# Reading an antibody interface on an anti-sigma factor antagonist

The target is an anti-sigma factor antagonist from Acidobacteriota; the sequence shown may be one domain of it.

Target sequence: MLEIQTRRVEPDIVVLEIAGKITLGRESKELEWATENLVREQQKKIIFDLTGVTRIDSTGVGIIVMSAAQVKNSGGELRVAGAMGHVEQVLRLSSVDKLVALHPSATAAATGF

Starting antibody Fv, heavy (H:) and light (L:) variable domains: VH: DVQLQESGPSLVKPSQTLSLTCSVTGDSVSRLRWSWIRKFPGNRLEYMGYVAPSGVTTYNPSLKSRISITRDTSKNQYYLDLNSVTTEDTATYYCANRGNIYWGQGTLVTVSA VL: DIVLTQSPATLSVTPGNSVSLSCRASQSVSNKLHWYQQKSHESPRLLIKFASNLESGIPSRFSGSGSGTDFTLSINSVETEDFGMYFCQQSVLAPNTFGGGTKLEIK

A model of the two together, with the target as the first chain:
């Protein structure tokens, strides 16, 4: 199961608060859709807050990478926040940290954004 | 599965603080979004706010600085404080989570002199 | 805030007939529109999530459609147990606002 909630940090940052699992299935499709909608709405500064994420597989890693590329192609930037423990290890082993800034919290990710 | 139960006073005097507790079993208050929602006489629902897995709170602007949502992970509870109540705050108060799939039974709080 | 406007406010129907309830959003909510039923003295019950996905355990006579700003909840062949309040809710932007509700009552 995956839950995604959008909130804003003024003036122009959008945070996706993600909870549950980012794995193969309908749940990963929802994250793709959420990103596509933000790009369509011309949002340029996007943070994925993964604090509530308990599991990520290779499909989930792929979606984060594709989302970062989609945002970059629109002239924006995607940052990742709050990945801890196993989720952080998976992201670092998959070299996601070379493509996307990883931050300890959404507050840290928003700083200087 | 997840169960939620509201508790607190059923009667509060105007100008006082309304304080409610939601006791949660079957999941952790630190992992998901945990919400307070109220239903006024006349069947209008109002989303009051939530606490995210990160601990960040987001409140309905209509409640401005009167509302506070906190949690205690050791007791697996989260709380609503609503300051400076008036008779217009008379409502049935619900706690809810997971995109509002799981709801408590609701507790009627009457604000009266 | 995103405002959700539900119409009609009250809908009188004879059991066996079909009805449609409308929810319109003040700005696009994509497919992040959910429908709830609330009967007297009960907590709200989720019927449909993401505009059209029927929640487990909900009868197939309920269906949802729409995207963007215009959404519809349909009940095919209304049964006596279906009378009560129906609310839409958006989850694209906090606060996750509710519509004003439609009361479904016996004609």
């Amino acid at each position: 199961m995956l839950e995604i909630q959008t909130r804003r940090v003024e003036p122009d940052i959008v945070v996706l608060e993600i909870a549950g699992k980012i794995t193969l299935g309908r749940e990963s499709k929802e994250l793709e859709w959420a990103t596509e909608n933000l790009v369509r709405e011309q949002q340029k500064k996007i943070i994925f807050d993964l604090t509530g994420v308990t599991r990520i597989d290779s499909t989930g890693v792929g979606i984060i990478v594709m989302s970062a590329a989609q945002v970059k192609n629109s002239g924006g930037e995607l940052r990742v926040a709050g990945a801890m423990g196993h989720v952080e290890q998976v992201l670092r082993l998959s070299s996601v940290d070379k493509l996307v800034a990883l931050h300890p919290s959404a507050t840290a990710a928003a700083t200087g954004f | 599965d997840v169960q939620l139960q509201e508790s607190g006073p059923s009667l509060v005097k105007p100008s006082q603080t309304l304080s409610l507790t939601c006791s949660v079993t079957g999941d952790s208050v630190s992992r998901l979004r945990w919400s307070w929602i109220r239903k006024f006489p006349g069947n209008r629902l109002e989303y009051m706010g939530y606490v995210a897995p990160s601990g960040v709170t987001t409140y309905n602007p209509s409640l401005k600085s009167r509302i506070s949502i906190t949690r205690d992970t050791s007791k697996n509870q989260y709380y609503l404080d609503l300051n400076s109540v008036t008779t217009e705050d008379t409502a049935t108060y619900y706690c809810a989570n997971r995109g509002n799939i799981y709801w408590g039974q609701g507790t009627l709080v009457t604000v009266s002199a | 805030d995103i405002v959700l406007t539900q119409s009609p406010a009250t809908l009188s129907v004879t059991p066996g007939n079909s009805v449609s309830l409308s929810c319109r959003a003040s700005q696009s909510v994509s497919n992040k529109l959910h429908w709830y039923q609330q009967k007297s003295h009960e907590s709200p019950r989720l019927l449909i999530k993401f505009a059209s996905n029927l929640e487990s355990g909900i009868p197939s006579r309920f269906s949802g459609s729409g995207s963007g700003t215009d959404f519809t909840l349909s009940i095919n062949s209304v049964e006596t147990e279906d009378f009560g309040m129906y609310f839409c809710q958006q989850s694209v932007l906090a606060p996750n606002t509710f519509g004003g509700g439609t009361k479904l009552e016996i004609k």

Every structure, gain, loss and neutral effect described here is a computed estimate, not a measurement, and whether any of these designs really binds is unknown. Residues are counted sequentially along each chain; those with no H: or L: prefix belong to the target.

## CDR-H3 and the light-chain loops L1 and L3

What happens when the best design so far, here the starting design, takes H:R98→P in CDR-H3 and L:N96→S in CDR-L3?

Result: this variant is expected to reduce affinity by a large margin, so the starting design stays. H:R98 had packed against target M1, and L:N96 had hydrogen-bonded to target Q5. The model finds no trustworthy placement for the variant, so its new contacts can't be read. Proline lacks arginine's long, charged side chain, which may matter here, but the two replacements can't be separated.

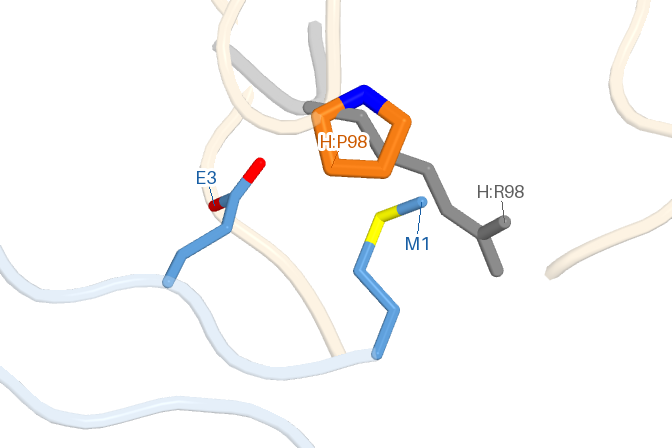
H:R98→P near target M1 and E3, with the old side chain in gray, the new one in orange and target residues in blue. Only one of the repeated predictions is pictured each time, with dashes for its possible hydrogen bonds; some don't hold up in repeat predictions, and the text doesn't count them.

How does the best design so far respond to L:K32→Y in CDR-L1 together with L:N96→S in CDR-L3?

Result: predicted affinity decreases greatly, and neither replacement is kept. L:K32 had no steady contact with the target, while L:N96 held its hydrogen bond to Q5. The variant's placement is again too uncertain to show what Y32 or S96 would touch. L:N96→S is common to both variants so far, but neither tests it alone.

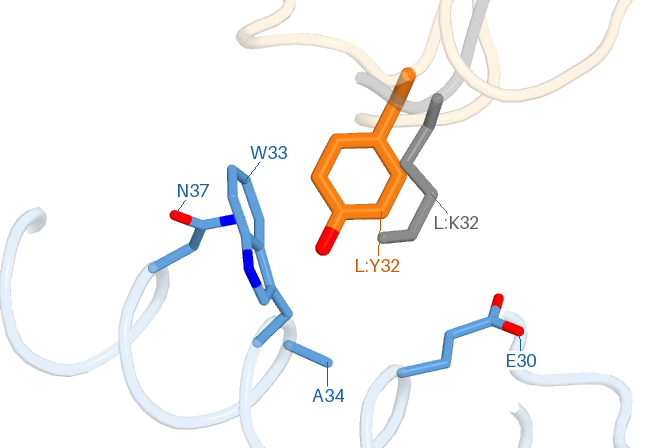
L:K32→Y laid onto the earlier design's pose, with target E30, W33, A34 and N37.

What do L:S30→N and L:K32→Q, both in CDR-L1, do to the best design so far?

Result: this variant strongly outperforms its parent in silico, and both replacements are carried forward. L:S30 had made a hydrogen bond to target N37; L:N30 packs against N37 and hydrogen-bonds to E41. L:K32 had no steady partner, whereas L:Q32 hydrogen-bonds to N37. Nearby, L:N31 also gains a hydrogen bond to N37. Neutral, polar amides probably suit this polar patch, though the two replacements share the credit.

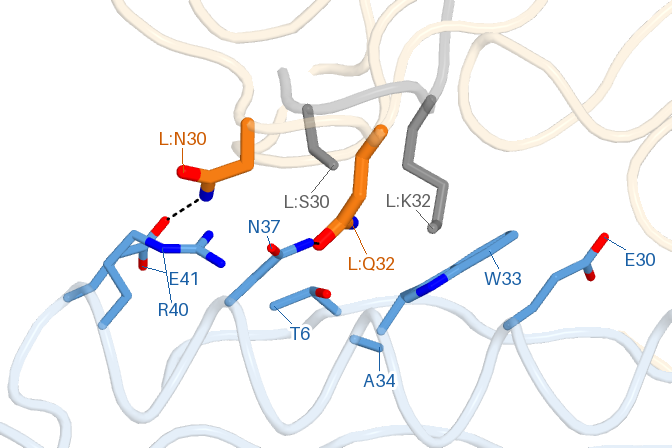
L:S30→N and L:K32→Q, with target T6, E30, W33, A34, N37, R40 and E41.

## The two residues numbered 50, and their surroundings

What follows from exchanging aromatic residues in the best design so far, with H:Y50→W in CDR-H2 and L:F50→Y in CDR-L2?

Result: the pair is predicted to weaken binding severely, and the best design so far is unchanged. H:Y50 had packed on target Q5 and E17 and hydrogen-bonded to E17; L:F50 had packed on E30 and W33. With no dependable pose for the variant, the fate of those contacts is unknown. Tryptophan's greater bulk may fit poorly beside Q5 and E17, but that is only an inference.

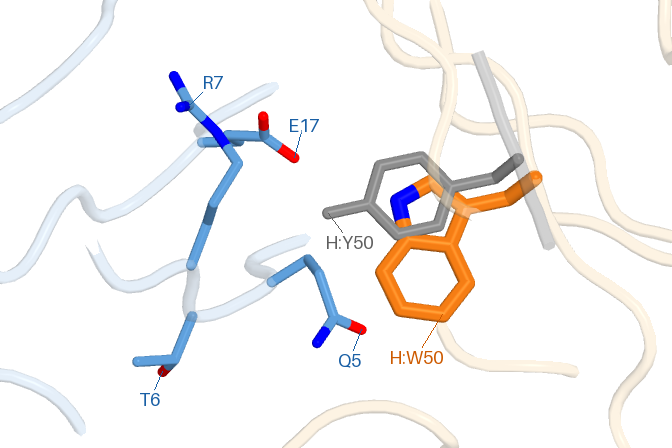
H:Y50→W, with target Q5, T6, R7 and E17.

Does the best design so far gain or lose with H:T58→S in CDR-H2 and L:N30→L in CDR-L1?

Result: it loses heavily by prediction, and L:N30 stays. H:T58 had only grazed target R7, but L:N30 had packed on N37 and hydrogen-bonded to E41. The variant has no reliable pose. Leucine cannot form a side-chain hydrogen bond, a plausible handicap beside N37 and E41, although H:T58→S came with it.

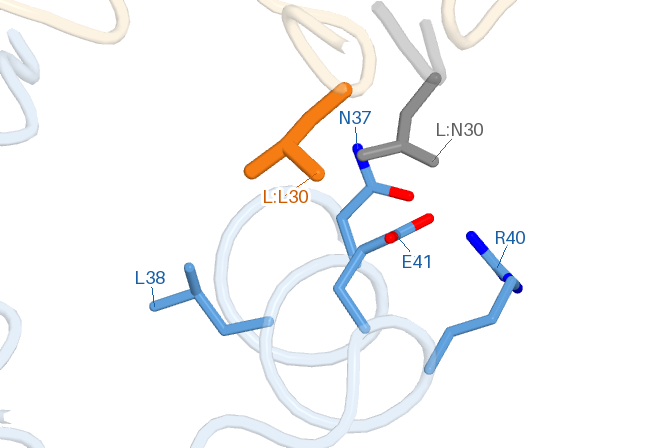
L:N30→L, with target N37, L38, R40 and E41.

What is the effect of H:R98→L in CDR-H3, L:N30→Y in CDR-L1 and L:V92→L in CDR-L3 on the best design so far?

Result: the triple variant is expected to hurt badly, and none of it is kept. Before the change, H:R98 packed on target M1, L:N30 engaged N37 and E41, and L:V92 made only slight contact with T6, R8 and E41. The modelled pose is too unsure to say what replaces them. Tyrosine is much larger than asparagine, so crowding near N37 is possible, but any of the three could be responsible.

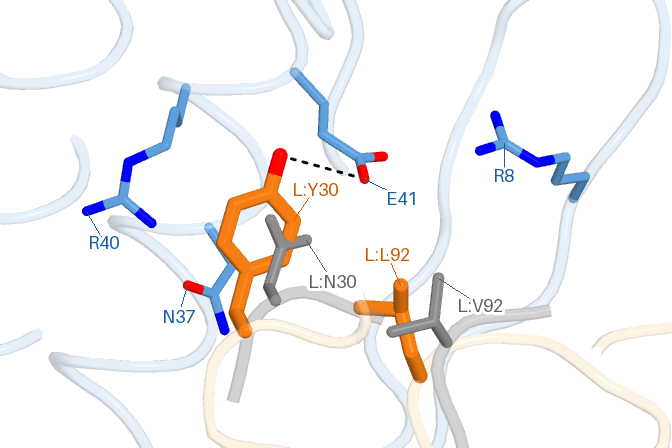
L:N30→Y and L:V92→L, with target R8, N37, R40 and E41.

How does the best design so far fare with H:R98→Q in CDR-H3, L:N53→H in CDR-L2 and L:S91→A in CDR-L3?

Result: it underperforms by a wide margin in silico, so the parent remains in place. L:N53 had hydrogen-bonded to target R26 and E30 and packed on W33; H:R98 had packed on M1, and L:S91 had brushed Q5 and T6. No confident arrangement emerges for the variant. What is at stake is clearest at L:N53, which had the most contacts, but the cause isn't isolated.

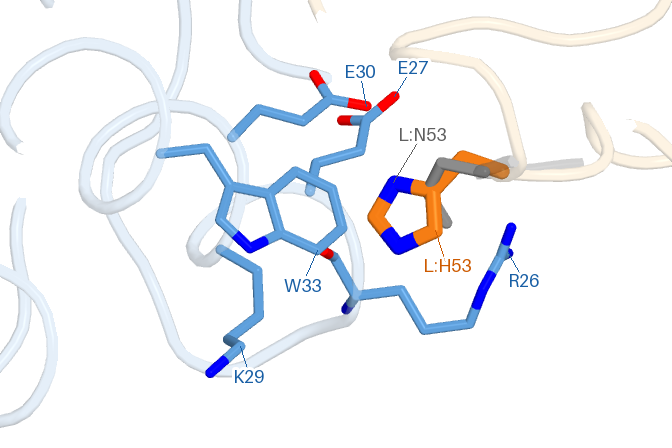
L:N53→H laid onto the earlier design's pose, with target R26, E27, K29, E30 and W33.

## CDR-H1 and the tip of CDR-L3

What do H:W34→N in CDR-H1 and L:A94→L in CDR-L3 bring to the best design so far?

Result: a large gain in predicted affinity, and both replacements are carried forward. Position H:34 has no steady target contact before or after, so the contacts don't show what N34 contributes. L:A94 had none either, but L:L94 packs on target R7, probably because leucine's longer side chain can reach it. Elsewhere, H:R33 gains a backbone hydrogen bond to E3, and L:E55 a salt bridge with R26.

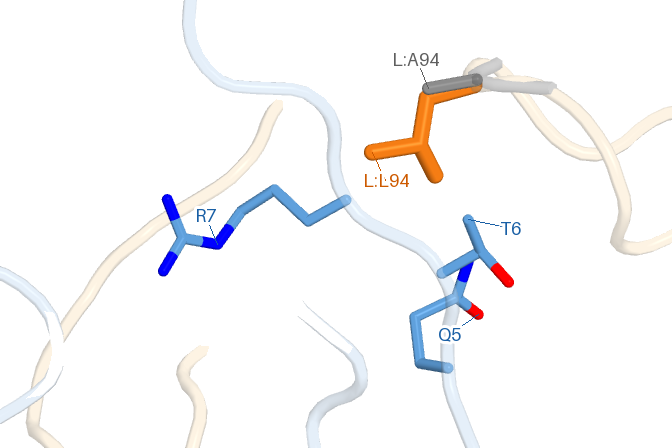
L:A94→L, with target Q5, T6 and R7.

Can the best design so far absorb H:T58→G in CDR-H2, H:Y102→A in CDR-H3 and L:V92→F in CDR-L3?

Result: predicted affinity falls sharply, and all three are dropped. H:Y102 had packed on target M1, and A102 has no steady contact, as expected from losing an aromatic ring. H:T58's faint touch on R7 also goes. L:F92 does no more than V92 did, skimming T6, R8 and E41. L:N31 and L:Q32 both lose their hydrogen bonds to N37, so the harm isn't confined to one site.

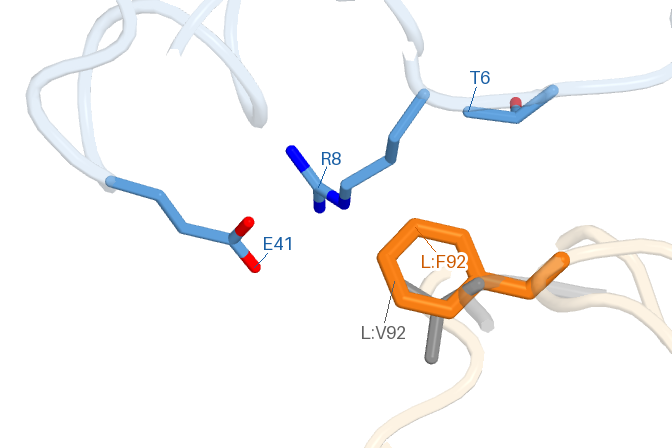
L:V92→F, with target T6, R8 and E41.

## Charge around CDR-L2

What changes when the best design so far takes H:S54→G in CDR-H2 and L:N53→D in CDR-L2?

Result: this variant is predicted to weaken binding markedly, and L:N53 is retained. Its side chain had hydrogen-bonded to the backbone of target R26 and to E30. L:D53 forms a salt bridge with R26 and packs on W33, but its negative charge lies close to that of E30. Such repulsion may offset the new pairing. H:G54 also keeps only a trace of H:S54's packing on T51.

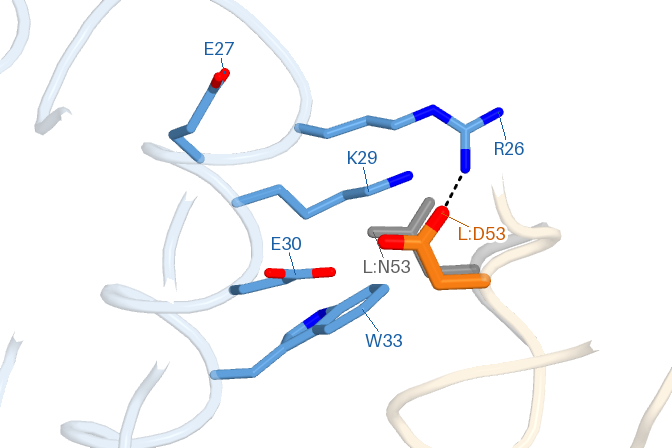
L:N53→D, with target R26, E27, K29, E30 and W33.

What do L:Q32→D in CDR-L1 and L:K49→N in the framework beside CDR-L2 do to the best design so far?

Result: they are expected to reduce affinity greatly, and neither is adopted. L:K49 had formed salt bridges with target E27 and E30, packed on E30 and hydrogen-bonded to the backbone of L2; L:N49 has no steady contact. L:Q32's hydrogen bond to N37 disappears with D32. Asparagine carries no positive charge to pair with the two glutamates, a likely part of the loss.

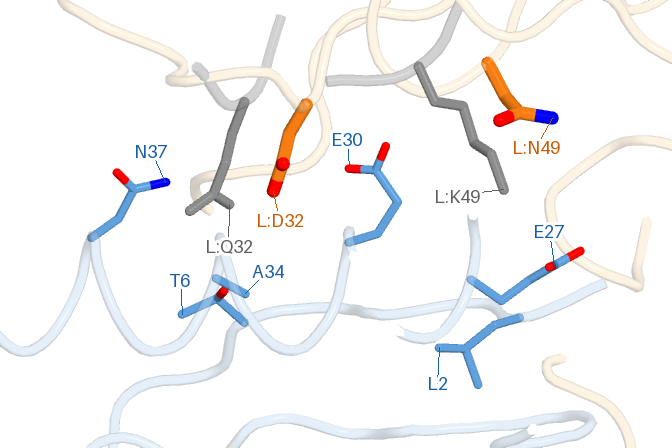
L:K49→N and L:Q32→D, with target L2, T6, E27, E30, A34 and N37.

How does the best design so far perform with H:I101→L in CDR-H3 and L:N53→E in CDR-L2?

Result: far less well, according to the prediction, and it stays as it was. L:E53 packs on target R26 and forms a salt bridge with it, yet again sets a negative charge near E30, the same probable drawback as aspartate. H:I101 had packed on M1, and L101 has no steady contact. Since both positions changed, the loss can't be assigned to either.

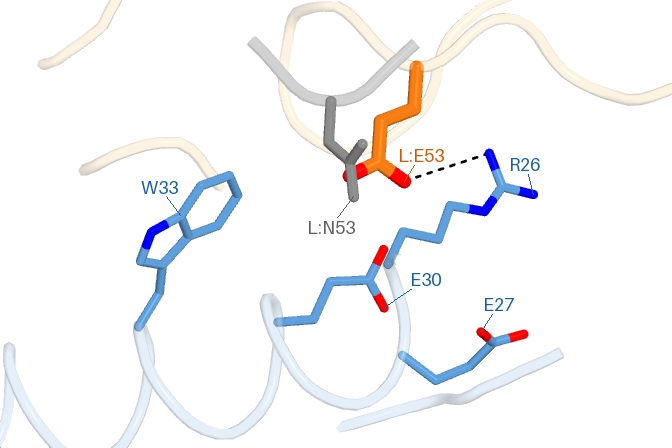
L:N53→E, with target R26, E27, E30 and W33.

## The CDR-H2 tip and the centre of CDR-L3

What results from H:P53→I and H:S54→L in CDR-H2 with H:R98→V in CDR-H3, made in the best design so far?

Result: a steep predicted loss, so none is kept. Surprisingly, all three new side chains pack on the same target residues as the old ones: I53 on T51 and G52, L54 on T51, V98 on M1. H:R33 gains a salt bridge with E17 but loses its packing on Q5 and its backbone hydrogen bond to E3. These shifts don't account for so large a drop.

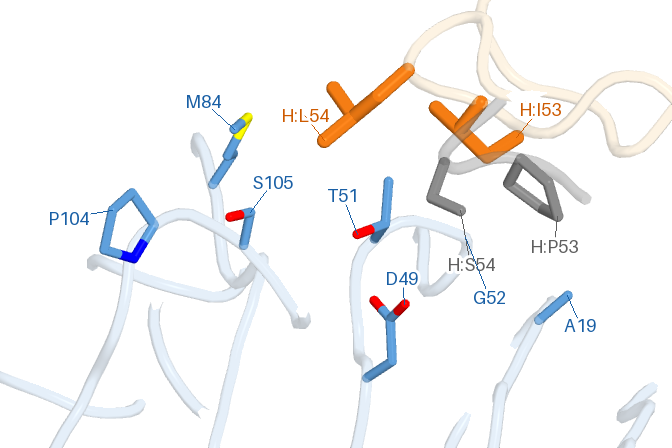
H:P53→I and H:S54→L, with target A19, D49, T51, G52, M84, P104 and S105.

Where do L:E55→L in CDR-L2 and L:S91→N and L:V92→K in CDR-L3 take the best design so far?

Result: the variant is predicted to strengthen binding, a plain gain, and all three replacements are carried forward. L:K92 forms a salt bridge with target E41, where V92 had made only light contact; opposite charges make this a sensible match. L:N91 hydrogen-bonds to the backbone of I4 through its side chain and to Q5 through its own backbone. L:L55 gives up a salt bridge with R26, but also removes a negative charge close to E27 and E30.

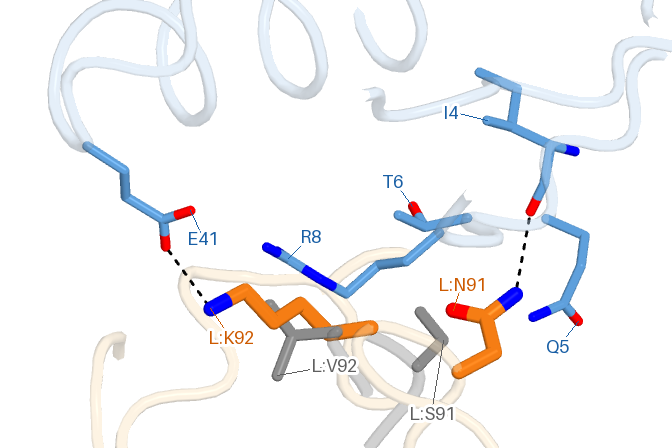
L:V92→K and L:S91→N, with target I4, Q5, T6, R8 and E41.

Does H:P53→L in CDR-H2, paired with L:Q32→W in CDR-L1, help or hurt the best design so far?

Result: it is expected to hurt considerably, and both are left out. L:Q32 now hydrogen-bonded to target T6; W32 instead packs on I4, Q5, T6 and A34. H:L53 keeps G52 but exchanges T51 for A19. Meanwhile L:N31 loses its contacts with W33 and N37. Broader packing evidently doesn't compensate in the model, perhaps because the bulky ring disturbs its neighbour.

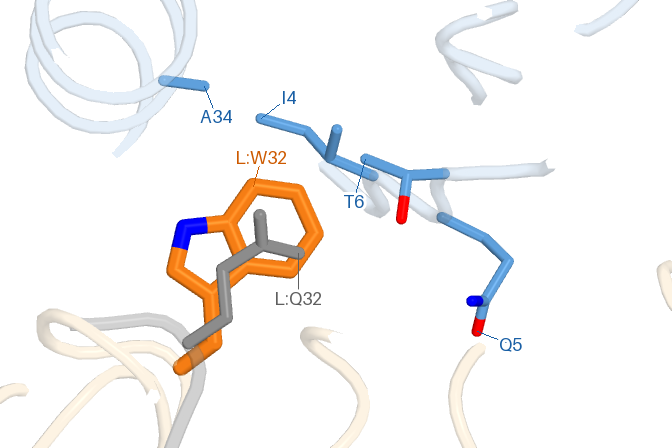
L:Q32→W, with target I4, Q5, T6 and A34.

What do H:Y50→F in CDR-H2 and L:F50→M in CDR-L2 do to the best design so far?

Result: predicted affinity decreases, plainly but not drastically, and the parent stands. H:F50 still packs on target Q5 but loses the packing and hydrogen bond to E17, consistent with phenylalanine lacking tyrosine's hydroxyl. L:M50 packs only on E30, where F50 had also reached I4 and W33. Both changes remove contacts, so their shares are unresolved.

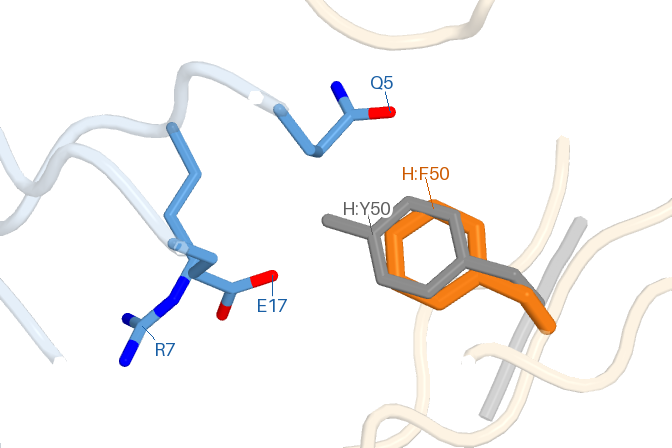
H:Y50→F, with target Q5, R7 and E17.

The overall best is therefore the variant that added L:L55, L:N91 and L:K92 to the earlier L:N30, L:Q32, H:N34 and L:L94. It is predicted to bind far better than the starting design.

Final design: VH: DVQLQESGPSLVKPSQTLSLTCSVTGDSVSRLRNSWIRKFPGNRLEYMGYVAPSGVTTYNPSLKSRISITRDTSKNQYYLDLNSVTTEDTATYYCANRGNIYWGQGTLVTVSA VL: DIVLTQSPATLSVTPGNSVSLSCRASQSVNNQLHWYQQKSHESPRLLIKFASNLLSGIPSRFSGSGSGTDFTLSINSVETEDFGMYFCQQNKLLPNTFGGGTKLEIK

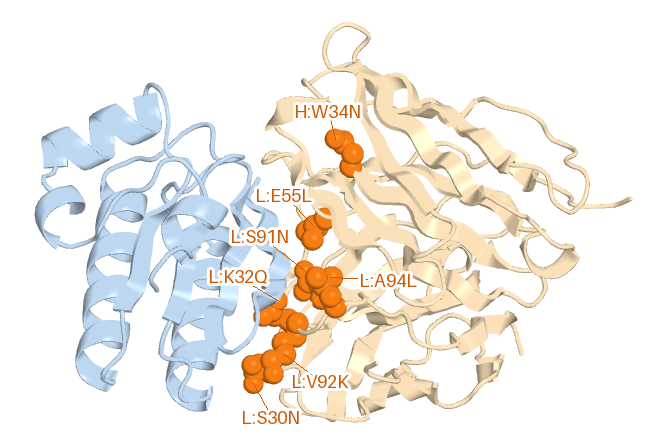
The whole final complex, with the target pale blue, the binder pale orange and the side chains that differ from the start shown as orange spheres.

## What this target wants from a binder

The predictions favor matching charge along the target's acidic surfaces. H:R33 pairs with E3 and E17, L:K49 with E27 and E30, and L:K92 with E41. An added acid at L:53 is best avoided: both aspartate and glutamate pair with R26 but sit near E30, and both variants fare far worse, albeit with other changes present. Asparagine there hydrogen-bonds to E30 and packs on W33.

Around N37 and E41, CDR-L1 favors neutral, polar side chains: asparagine at L:30 and L:31, glutamine at L:32. Leucine or tyrosine at L:30, and aspartate or tryptophan at L:32, appear only in losing combinations.

Aromatic residues suit both positions numbered 50: tyrosine at H:50 for Q5 and E17, phenylalanine at L:50 for I4, E30 and W33. Leucine at L:94 adds packing on R7, and asparagine at L:91 and L:96 supplies hydrogen bonds along the strand from I4 to Q5.

At the CDR-H2 tip, proline at H:53 and serine at H:54 are the safer choices beside T51 and G52. In CDR-H3, arginine at H:98 and isoleucine at H:101 both pack on M1. Every replacement tried at these four positions accompanies a large predicted loss, but always alongside other changes, so this is a reason for caution, not proof that each residue is essential.